Engineer: The target is an acetyl esterase from Lactobacillales, with this sequence: MAHLKINYFSNALLKDCQMDVLLPQTTNDTTWDKNLLNDLPVIYLLHGMSDDNTSWLRKTRLERLLKNTAVAVVMPNADLSWYANTNYGLDYYTDIAEELPKVVHEFFPQISSKREKNFIMGASMGGYGAYKIALSTNQFSHAAALSGAFYPDGQNKILESFRPKEYWNGIFERKNFDNSQNNLMHLAKQKLACTEDVPKLYDWCGKQDFLYQDNQKFISELSQIGIQVNANFTNGKHDWYYWDKFLEDILNWLPIDYLPEERLC

The starting binder is a 76-residue helical miniprotein: KTPEEVAARIEAAIDAAQEIMQQNLADYPDLNSDQMMELQNVAGEFLVNLYEGKGDGAEELLAQYEADLQEVADKS

The two are predicted to dock like this:
Amino acid sequence: MAHLKINYFSNALLKDCQMDVLLPQTTNDTTWDKNLLNDLPVIYLLHGMSDDNTSWLRKTRLERLLKNTAVAVVMPNADLSWYANTNYGLDYYTDIAEELPKVVHEFFPQISSKREKNFIMGASMGGYGAYKIALSTNQFSHAAALSGAFYPDGQNKILESFRPKEYWNGIFERKNFDNSQNNLMHLAKQKLACTEDVPKLYDWCGKQDFLYQDNQKFISELSQIGIQVNANFTNGKHDWYYWDKFLEDILNWLPIDYLPEERLC
Amino acid sequence: KTPEEVAARIEAAIDAAQEIMQQNLADYPDLNSDQMMELQNVAGEFLVNLYEGKGDGAEELLAQYEADLQEVADKS
Repeated sequence: MAHLKINYFSNALLKDCQMDVLLPQTTNDTTWDKNLLNDLPVIYLLHGMSDDNTSWLRKTRLERLLKNTAVAVVMPNADLSWYANTNYGLDYYTDIAEELPKVVHEFFPQISSKREKNFIMGASMGGYGAYKIALSTNQFSHAAALSGAFYPDGQNKILESFRPKEYWNGIFERKNFDNSQNNLMHLAKQKLACTEDVPKLYDWCGKQDFLYQDNQKFISELSQIGIQVNANFTNGKHDWYYWDKFLEDILNWLPIDYLPEERLC
Repeated sequence: KTPEEVAARIEAAIDAAQEIMQQNLADYPDLNSDQMMELQNVAGEFLVNLYEGKGDGAEELLAQYEADLQEVADKS
């Protein structure tokens, strides 16, 4: 499996940006059907707050889990932007949701542009980003969240407490949040009202997570408007141990030919 | 205790917890990512106990919350 560390230029951000990419590779240990390495399925894998484009690789079994599976993984850096075009004028949503897929396809023509082969997922802030991008575009057939922070609108006072008010007001314009592209329920309703298919949705959140009540509320609200989520609530916390554990559950849920590494240490 | 009284107790406790966390982060501006994750888990524990108790014992839960946040921040 190839691991690429890439600097690319973002027109949306007018600066160099970073991503990590995993690609399937034919070696003496791994033989691919030639057709499997053409038009590859891809996972866009989003990091949370306090993390970056390296965190999924550094803190999980990701490479080992995918050793025998023909899928590409793209892990961009979004800083602390909540995958938003920020109120202070940095267009991270445009960079990651609109430009990055074009950059990925330009660099890697073997990565599929087909909706049914494009997947997005993330943890915490990245779970919010995954749902936001999947519901606001037509690019992704599946989206998954681990401990997703679905309500960054100011109503979760524990979440609000982790950053100063100036940070939150710099990211989001709170006066117009409810009808904005930052409100996941607003996006879900818009997706239902158009002819585009709603992506298949997965959610996991631990019962000891400070986001647990918000996850229950969000899944219930989606169900009330006719969107079903493959949701699982178990004992667990807001940390990389559980995100690594449930990463494999998502790989089994995605429409890919996932071949697990049976000799995990 | 009505559902409205339980909700009001929980909301008041969460308002106080928000202020406690903000004060802790102001007092300790140089926390690393592991400490930040630990603060989030302390917040999760506080919320579990608060909701299971339906807001009962909130003063003791808030005192424990403050002490636990302080312990994470005092790592040396």

Where does it sit?

Analyst: Its first helix lies along the target's Lys157, Ile158, Ser161 and Phe162. Its second reaches the loops around Phe210 and His238, along with Gln213 and Trp243. All structures and binding outcomes here are computational estimates, and none comes from measurement.

Engineer: What happens if the binder's Gln40 goes to Met and Asn49 to Lys?

Analyst: Computed binding goes up, and this mutant becomes the baseline. Met40, on the second helix, gives up glutamine's hydrogen bond to the target's His238 but stays against Phe162 and Phe210, rings that plausibly prefer a nonpolar neighbor. Position 49 has no lasting target contact either way, though its share of the gain cannot be separated.

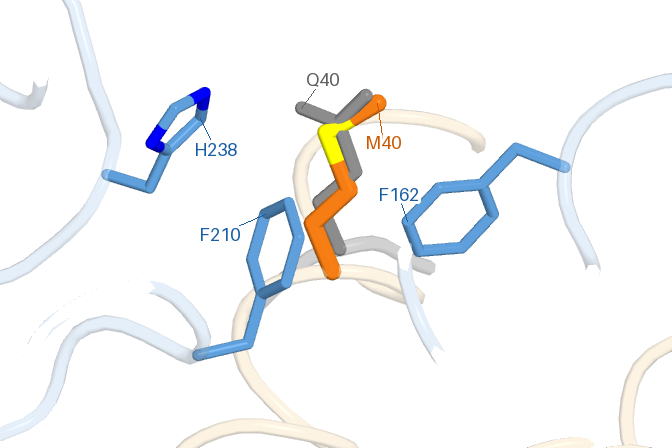
Gln40 to Met near the target's Phe162, Phe210 and His238, with the old side chain gray, the new one orange and target residues blue. Each close-up shows one of several predicted models, with close polar atoms joined by dashes; some don't hold up in repeat predictions, and the text doesn't count them.

Engineer: And Ala43 to Ile with Tyr51 to Leu, both on the second helix?

Analyst: That scores far below the baseline. Ile43 rests against the target's Ile158, which alanine only grazes, and Leu51 meets Gln213 as tyrosine does. These contacts do not explain so large a drop.

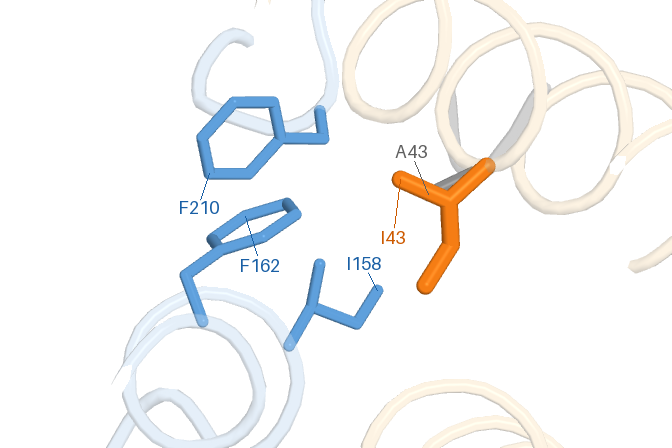
Ala43 to Ile beside the target's Ile158, Phe162 and Phe210.

Engineer: What about Gln22 to Met and Met37 to Leu?

Analyst: The prediction is about level, so the baseline stays. Position 22, on the first helix, keeps its contact with the target's Ser161. On the second, Met37 lies against the target's His238, Asp239 and Trp243, whereas Leu37 only brushes His238. That lost packing has no evident cost in this pairing.

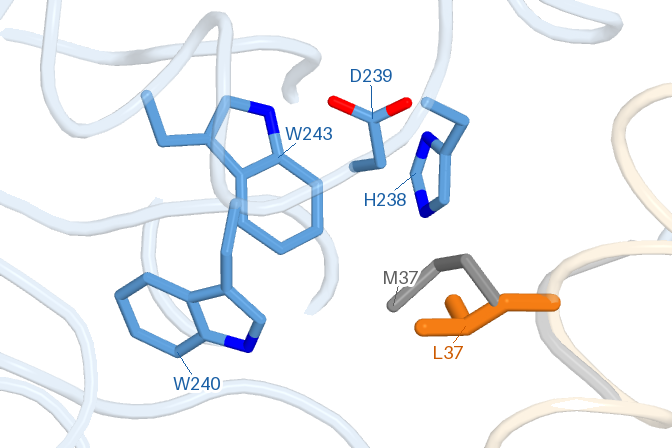
Met37 to Leu near the target's His238, Asp239, Trp240 and Trp243.

Engineer: Suppose Met21 goes to Trp and Met37 to Ser.

Analyst: This is expected to reduce affinity sharply. Trp21, on the first helix, still meets the target's Ser161 and Phe162, but the small, polar Ser37 loses most of methionine's contact. The binder's Gln22 also leaves Ser161, and its Asn41 loses a hydrogen bond to the His238 backbone. Extra bulk on one helix and a gap on the other may unsettle the fit.

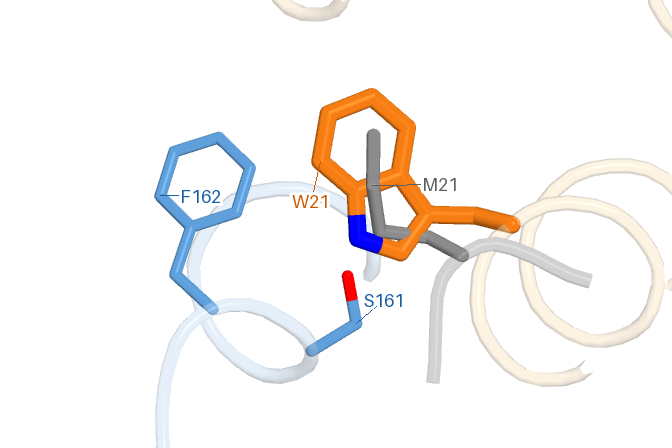
Met21 to Trp beside the target's Ser161 and Phe162.

Engineer: How does Gln18 to Ala with Tyr51 to Arg fare?

Analyst: It comes out ahead in the prediction, and both mutations join the baseline. Ala18, on the first helix, keeps contact with the target's Lys157 but not Ser161, while Arg51 takes tyrosine's place against Gln213. The binder's Ile14 regains contact with Ile158, and its Asp15 loses a salt bridge to Lys157. A smaller residue may let the helix settle differently, but neither mutation can be credited alone.

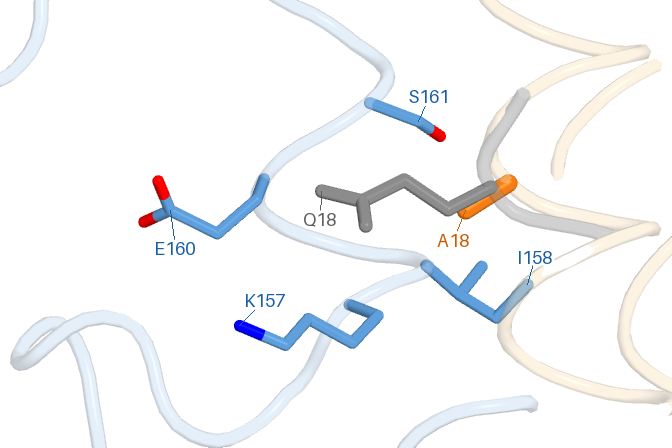
Gln18 to Ala near the target's Lys157, Ile158, Glu160 and Ser161.

Engineer: From that baseline, what do Leu25 to Ser and Met37 to Val do?

Analyst: Computed binding goes down. Leu25, on the first helix, covers part of the target's Phe162, and serine loses that contact. Val37 keeps Asp239 but not His238 or Trp243. The lost nonpolar packing seems to outweigh gains elsewhere, including a salt bridge from the binder's Asp34 to the target's Lys59.

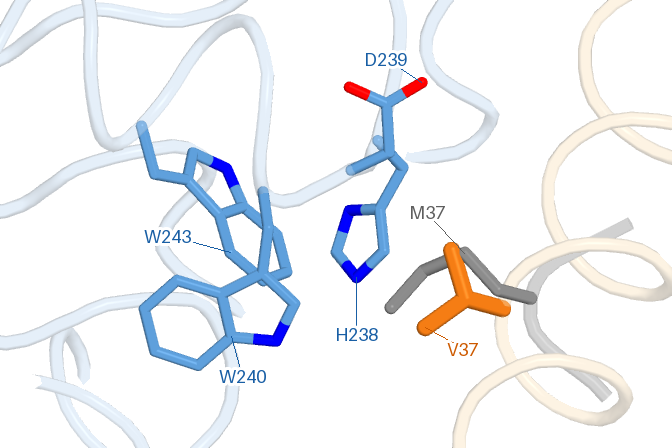
Met37 to Val near the target's His238, Asp239, Trp240 and Trp243.

Engineer: Take Met21 to Ile together with Leu25 to Asn.

Analyst: The mutant is inferior by the score. Ile21 keeps the target's Ser161 and Phe162 and adds Ile158, but Asn25 only skims Ser161 and Phe162. Again a polar residue at 25 accompanies a decline, which suggests that the ring prefers a hydrophobic partner, although Ile21 could contribute.

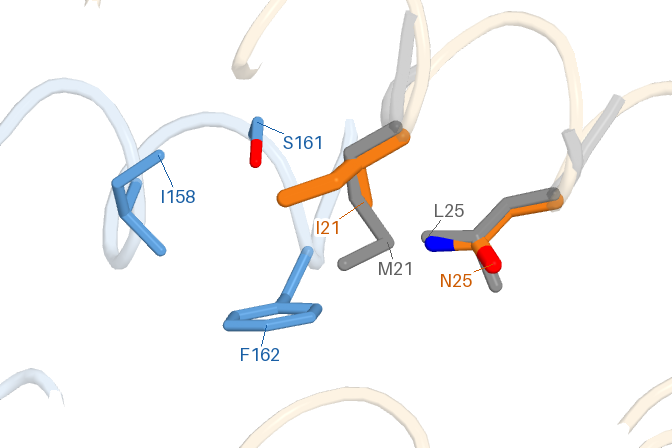
Met21 to Ile and Leu25 to Asn beside the target's Ile158, Ser161 and Phe162.

Engineer: And Asp15 to Glu with Gln22 to Thr?

Analyst: Predicted binding is essentially unchanged, and neither is kept. Glu15, like aspartate in this baseline, hardly reaches the target's Lys157. The shorter Thr22 draws back from Ser161, so that contact appears to matter little.

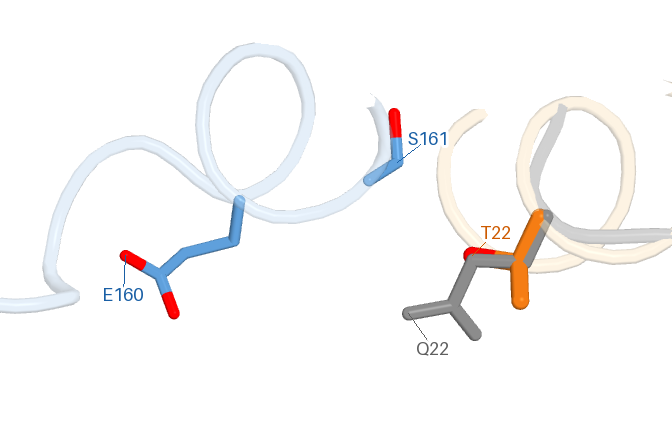
Gln22 to Thr near the target's Glu160 and Ser161.

Engineer: What comes of Ile14 to Trp and Gln22 to Ala?

Analyst: The pair falls behind in the prediction. Trp14 lies against the target's Ile158, as isoleucine does, and Ala22 mostly loses Ser161. Since threonine loses that contact without evident harm, the bulky tryptophan is the likelier cause, though it is not isolated.

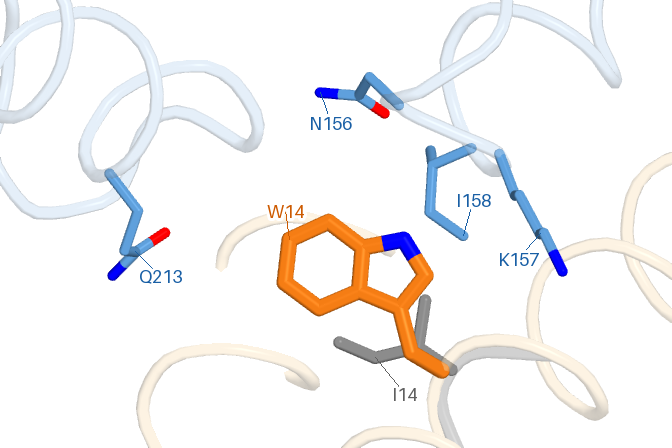
Ile14 to Trp near the target's Asn156, Lys157, Ile158 and Gln213.

Engineer: Back on the second helix, how about Met40 to Thr and Gly44 to Thr?

Analyst: Computed binding drops steeply. Thr40 keeps the target's Phe162 and Phe210 and adds His238. Where glycine just grazes the target loop, Thr44 presses against Gln208 and Asp209 and hydrogen-bonds to the Phe210 backbone. Meanwhile the binder's Asn41 loses His238 and its Val48 loses Gln208. A side chain at 44 may prop the helix away from its neighboring contacts.

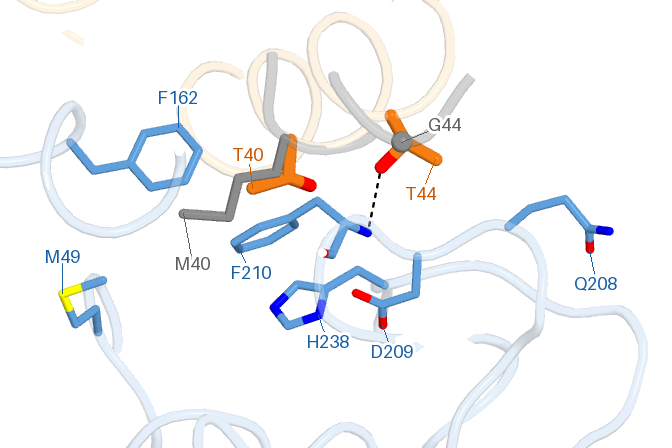
Met40 to Thr and Gly44 to Thr among the target's Met49, Phe162, Gln208, Asp209, Phe210 and His238.

Engineer: What about Ala16 to Glu and Leu39 to Lys?

Analyst: They score on a par with the baseline, which stays. Neither position holds a lasting target contact before or after, which probably explains why charges are tolerated. The salt bridge from the binder's Asp34 to the target's Lys59 appears without clear benefit.

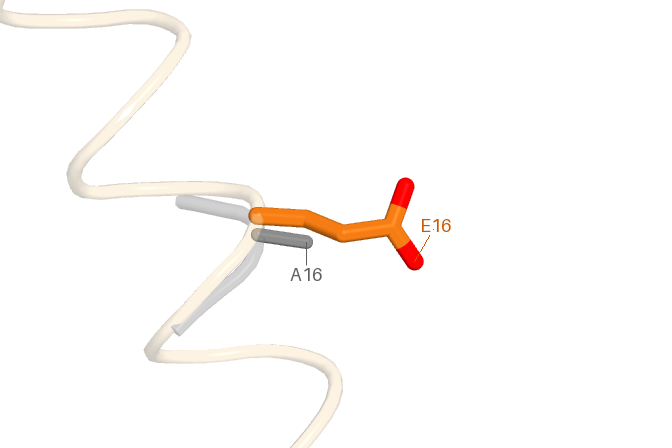
Ala16 to Glu, with no target residue close enough to be drawn.

Engineer: Suppose Asn41 goes to Tyr and Gly44 to Ile.

Analyst: The mutant ranks far behind in the prediction, and its placement on the target is too uncertain to describe new contacts. In the baseline, Asn41 sits against the target's Lys237 and His238 and hydrogen-bonds to the latter's backbone, while Gly44 lies close to the Phe210 loop. Larger side chains may simply not fit there.

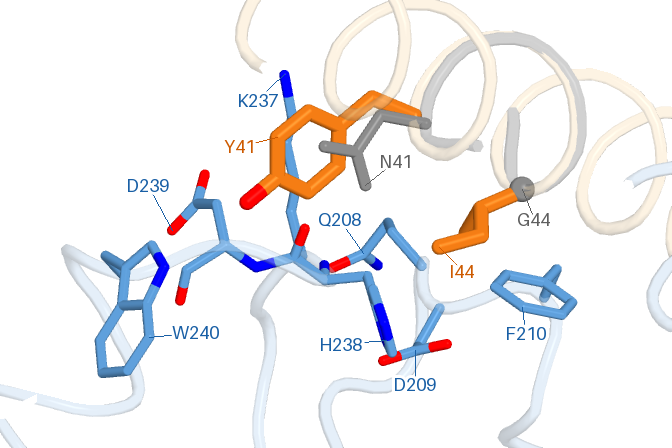
Asn41 to Tyr and Gly44 to Ile, laid onto the baseline's pose, near the target's Gln208 to Phe210 and Lys237 to Trp240.

Engineer: And Ser33 to Gln with Gly44 to Val?

Analyst: A large loss of affinity is expected. Gln33 hydrogen-bonds to the target's Lys59 and the Ser50 backbone, residues that serine only brushes. Val44 rests against Gln208, Asp209 and Phe210, but the binder's Met37 and Asn41 both lose His238. Every replacement of Gly44 so far accompanies a steep fall, pointing to a lack of room, though each comes with a second mutation.

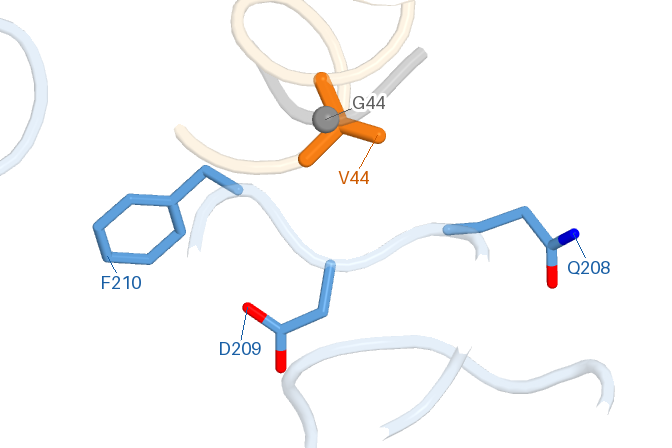
Gly44 to Val beside the target's Gln208, Asp209 and Phe210.

Engineer: How do Met21 to Asp and Tyr65 to Asn compare?

Analyst: They score below the baseline. Asp21 hydrogen-bonds to the target's Ser161 but loses Phe162, and a charged group is a poor substitute for methionine beside an aromatic ring. On the third helix, Asn65 loses tyrosine's faint contact with the target's Ile158. Either change could be responsible.

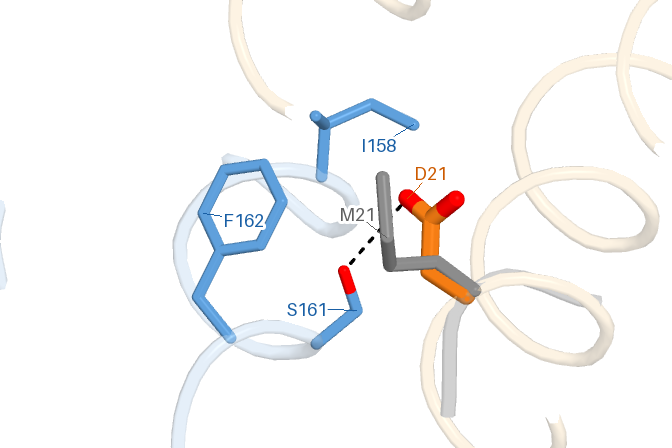
Met21 to Asp near the target's Ile158, Ser161 and Phe162.

Engineer: What do Ala17 to Tyr and Asn41 to Thr do?

Analyst: Predicted affinity decreases. Tyr17, on the first helix, makes fuller contact with the target's Ile158 than alanine does. Thr41, however, scarcely reaches Lys237 and His238 and lacks the backbone hydrogen bond. Asparagine's longer amide side chain may suit that loop better, though crowding by tyrosine is also possible.

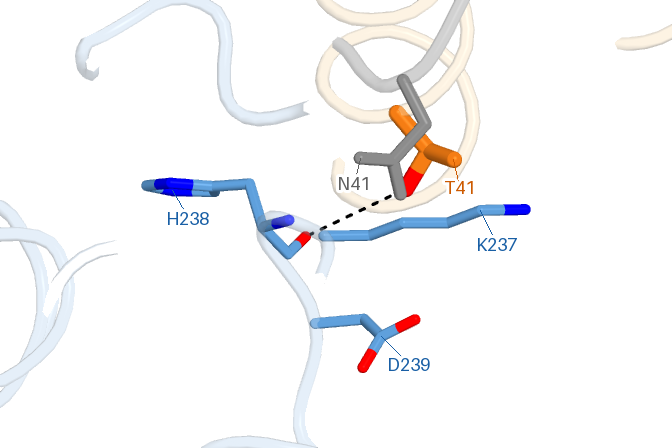
Asn41 to Thr near the target's Lys237, His238 and Asp239.

Engineer: And Ile14 to Trp combined with Met37 to Leu?

Analyst: That is inferior by the score. Trp14 keeps the target's Ile158, while Leu37 has only glancing contact with His238, Asp239, Trp240 and Trp243. Leu37 appears earlier in a level mutant and Trp14 in a declining one, so suspicion leans toward tryptophan.

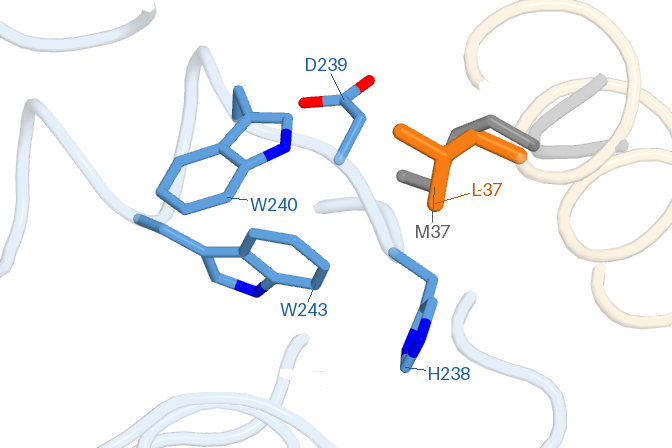
Met37 to Leu beside the target's His238, Asp239, Trp240 and Trp243.

Engineer: What if Met40 goes to Gln and Arg51 to Pro?

Analyst: Computed binding goes down. Gln40 restores the hydrogen bond to the target's His238 and keeps Phe162 and Phe210, while Pro51 nearly loses Gln213 and may distort its helix. The result fits a preference for methionine at 40, but proline alone could account for it.

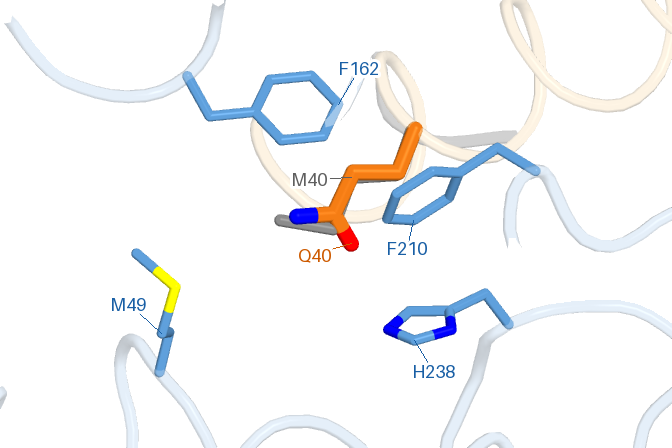
Met40 to Gln among the target's Met49, Phe162, Phe210 and His238.

Engineer: Which design is best overall?

Analyst: The baseline carrying Gln18 to Ala, Gln40 to Met, Asn49 to Lys and Tyr51 to Arg. It scores above the start, and its interface is predicted with confidence. Its sequence is: KTPEEVAARIEAAIDAAAEIMQQNLADYPDLNSDQMMELMNVAGEFLVKLREGKGDGAEELLAQYEADLQEVADKS

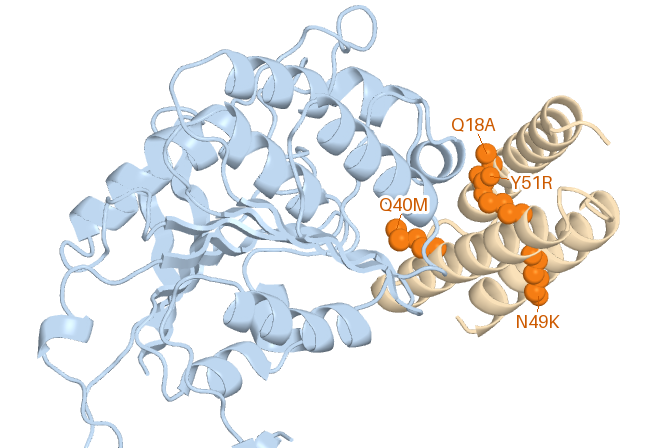
The final complex, with the target pale blue, the binder pale orange and side chains that differ from the start as orange spheres.

Engineer: So what does this target want from a binder?

Analyst: With the caution that all mutations come in pairs, the predictions favor nonpolar side chains of moderate size around the target's Ile158, Phe162 and Phe210, supplied by the binder's Ile14, Met21, Leu25, Met40 and Leu47. They favor Gly44 against the Phe210 loop, Asn41 bonding to the His238 backbone, and methionine, or possibly leucine, at 37. Ala18 by the target's Lys157 and Arg51 by Gln213 do well together, while binder positions 15, 16, 22 and 39 look tolerant.

They argue against any added bulk at 44, tryptophan at 14, polar residues at 25 and proline at 51. Extra hydrogen bonds or salt bridges do not appear to make up for disturbing the close fit of the helices.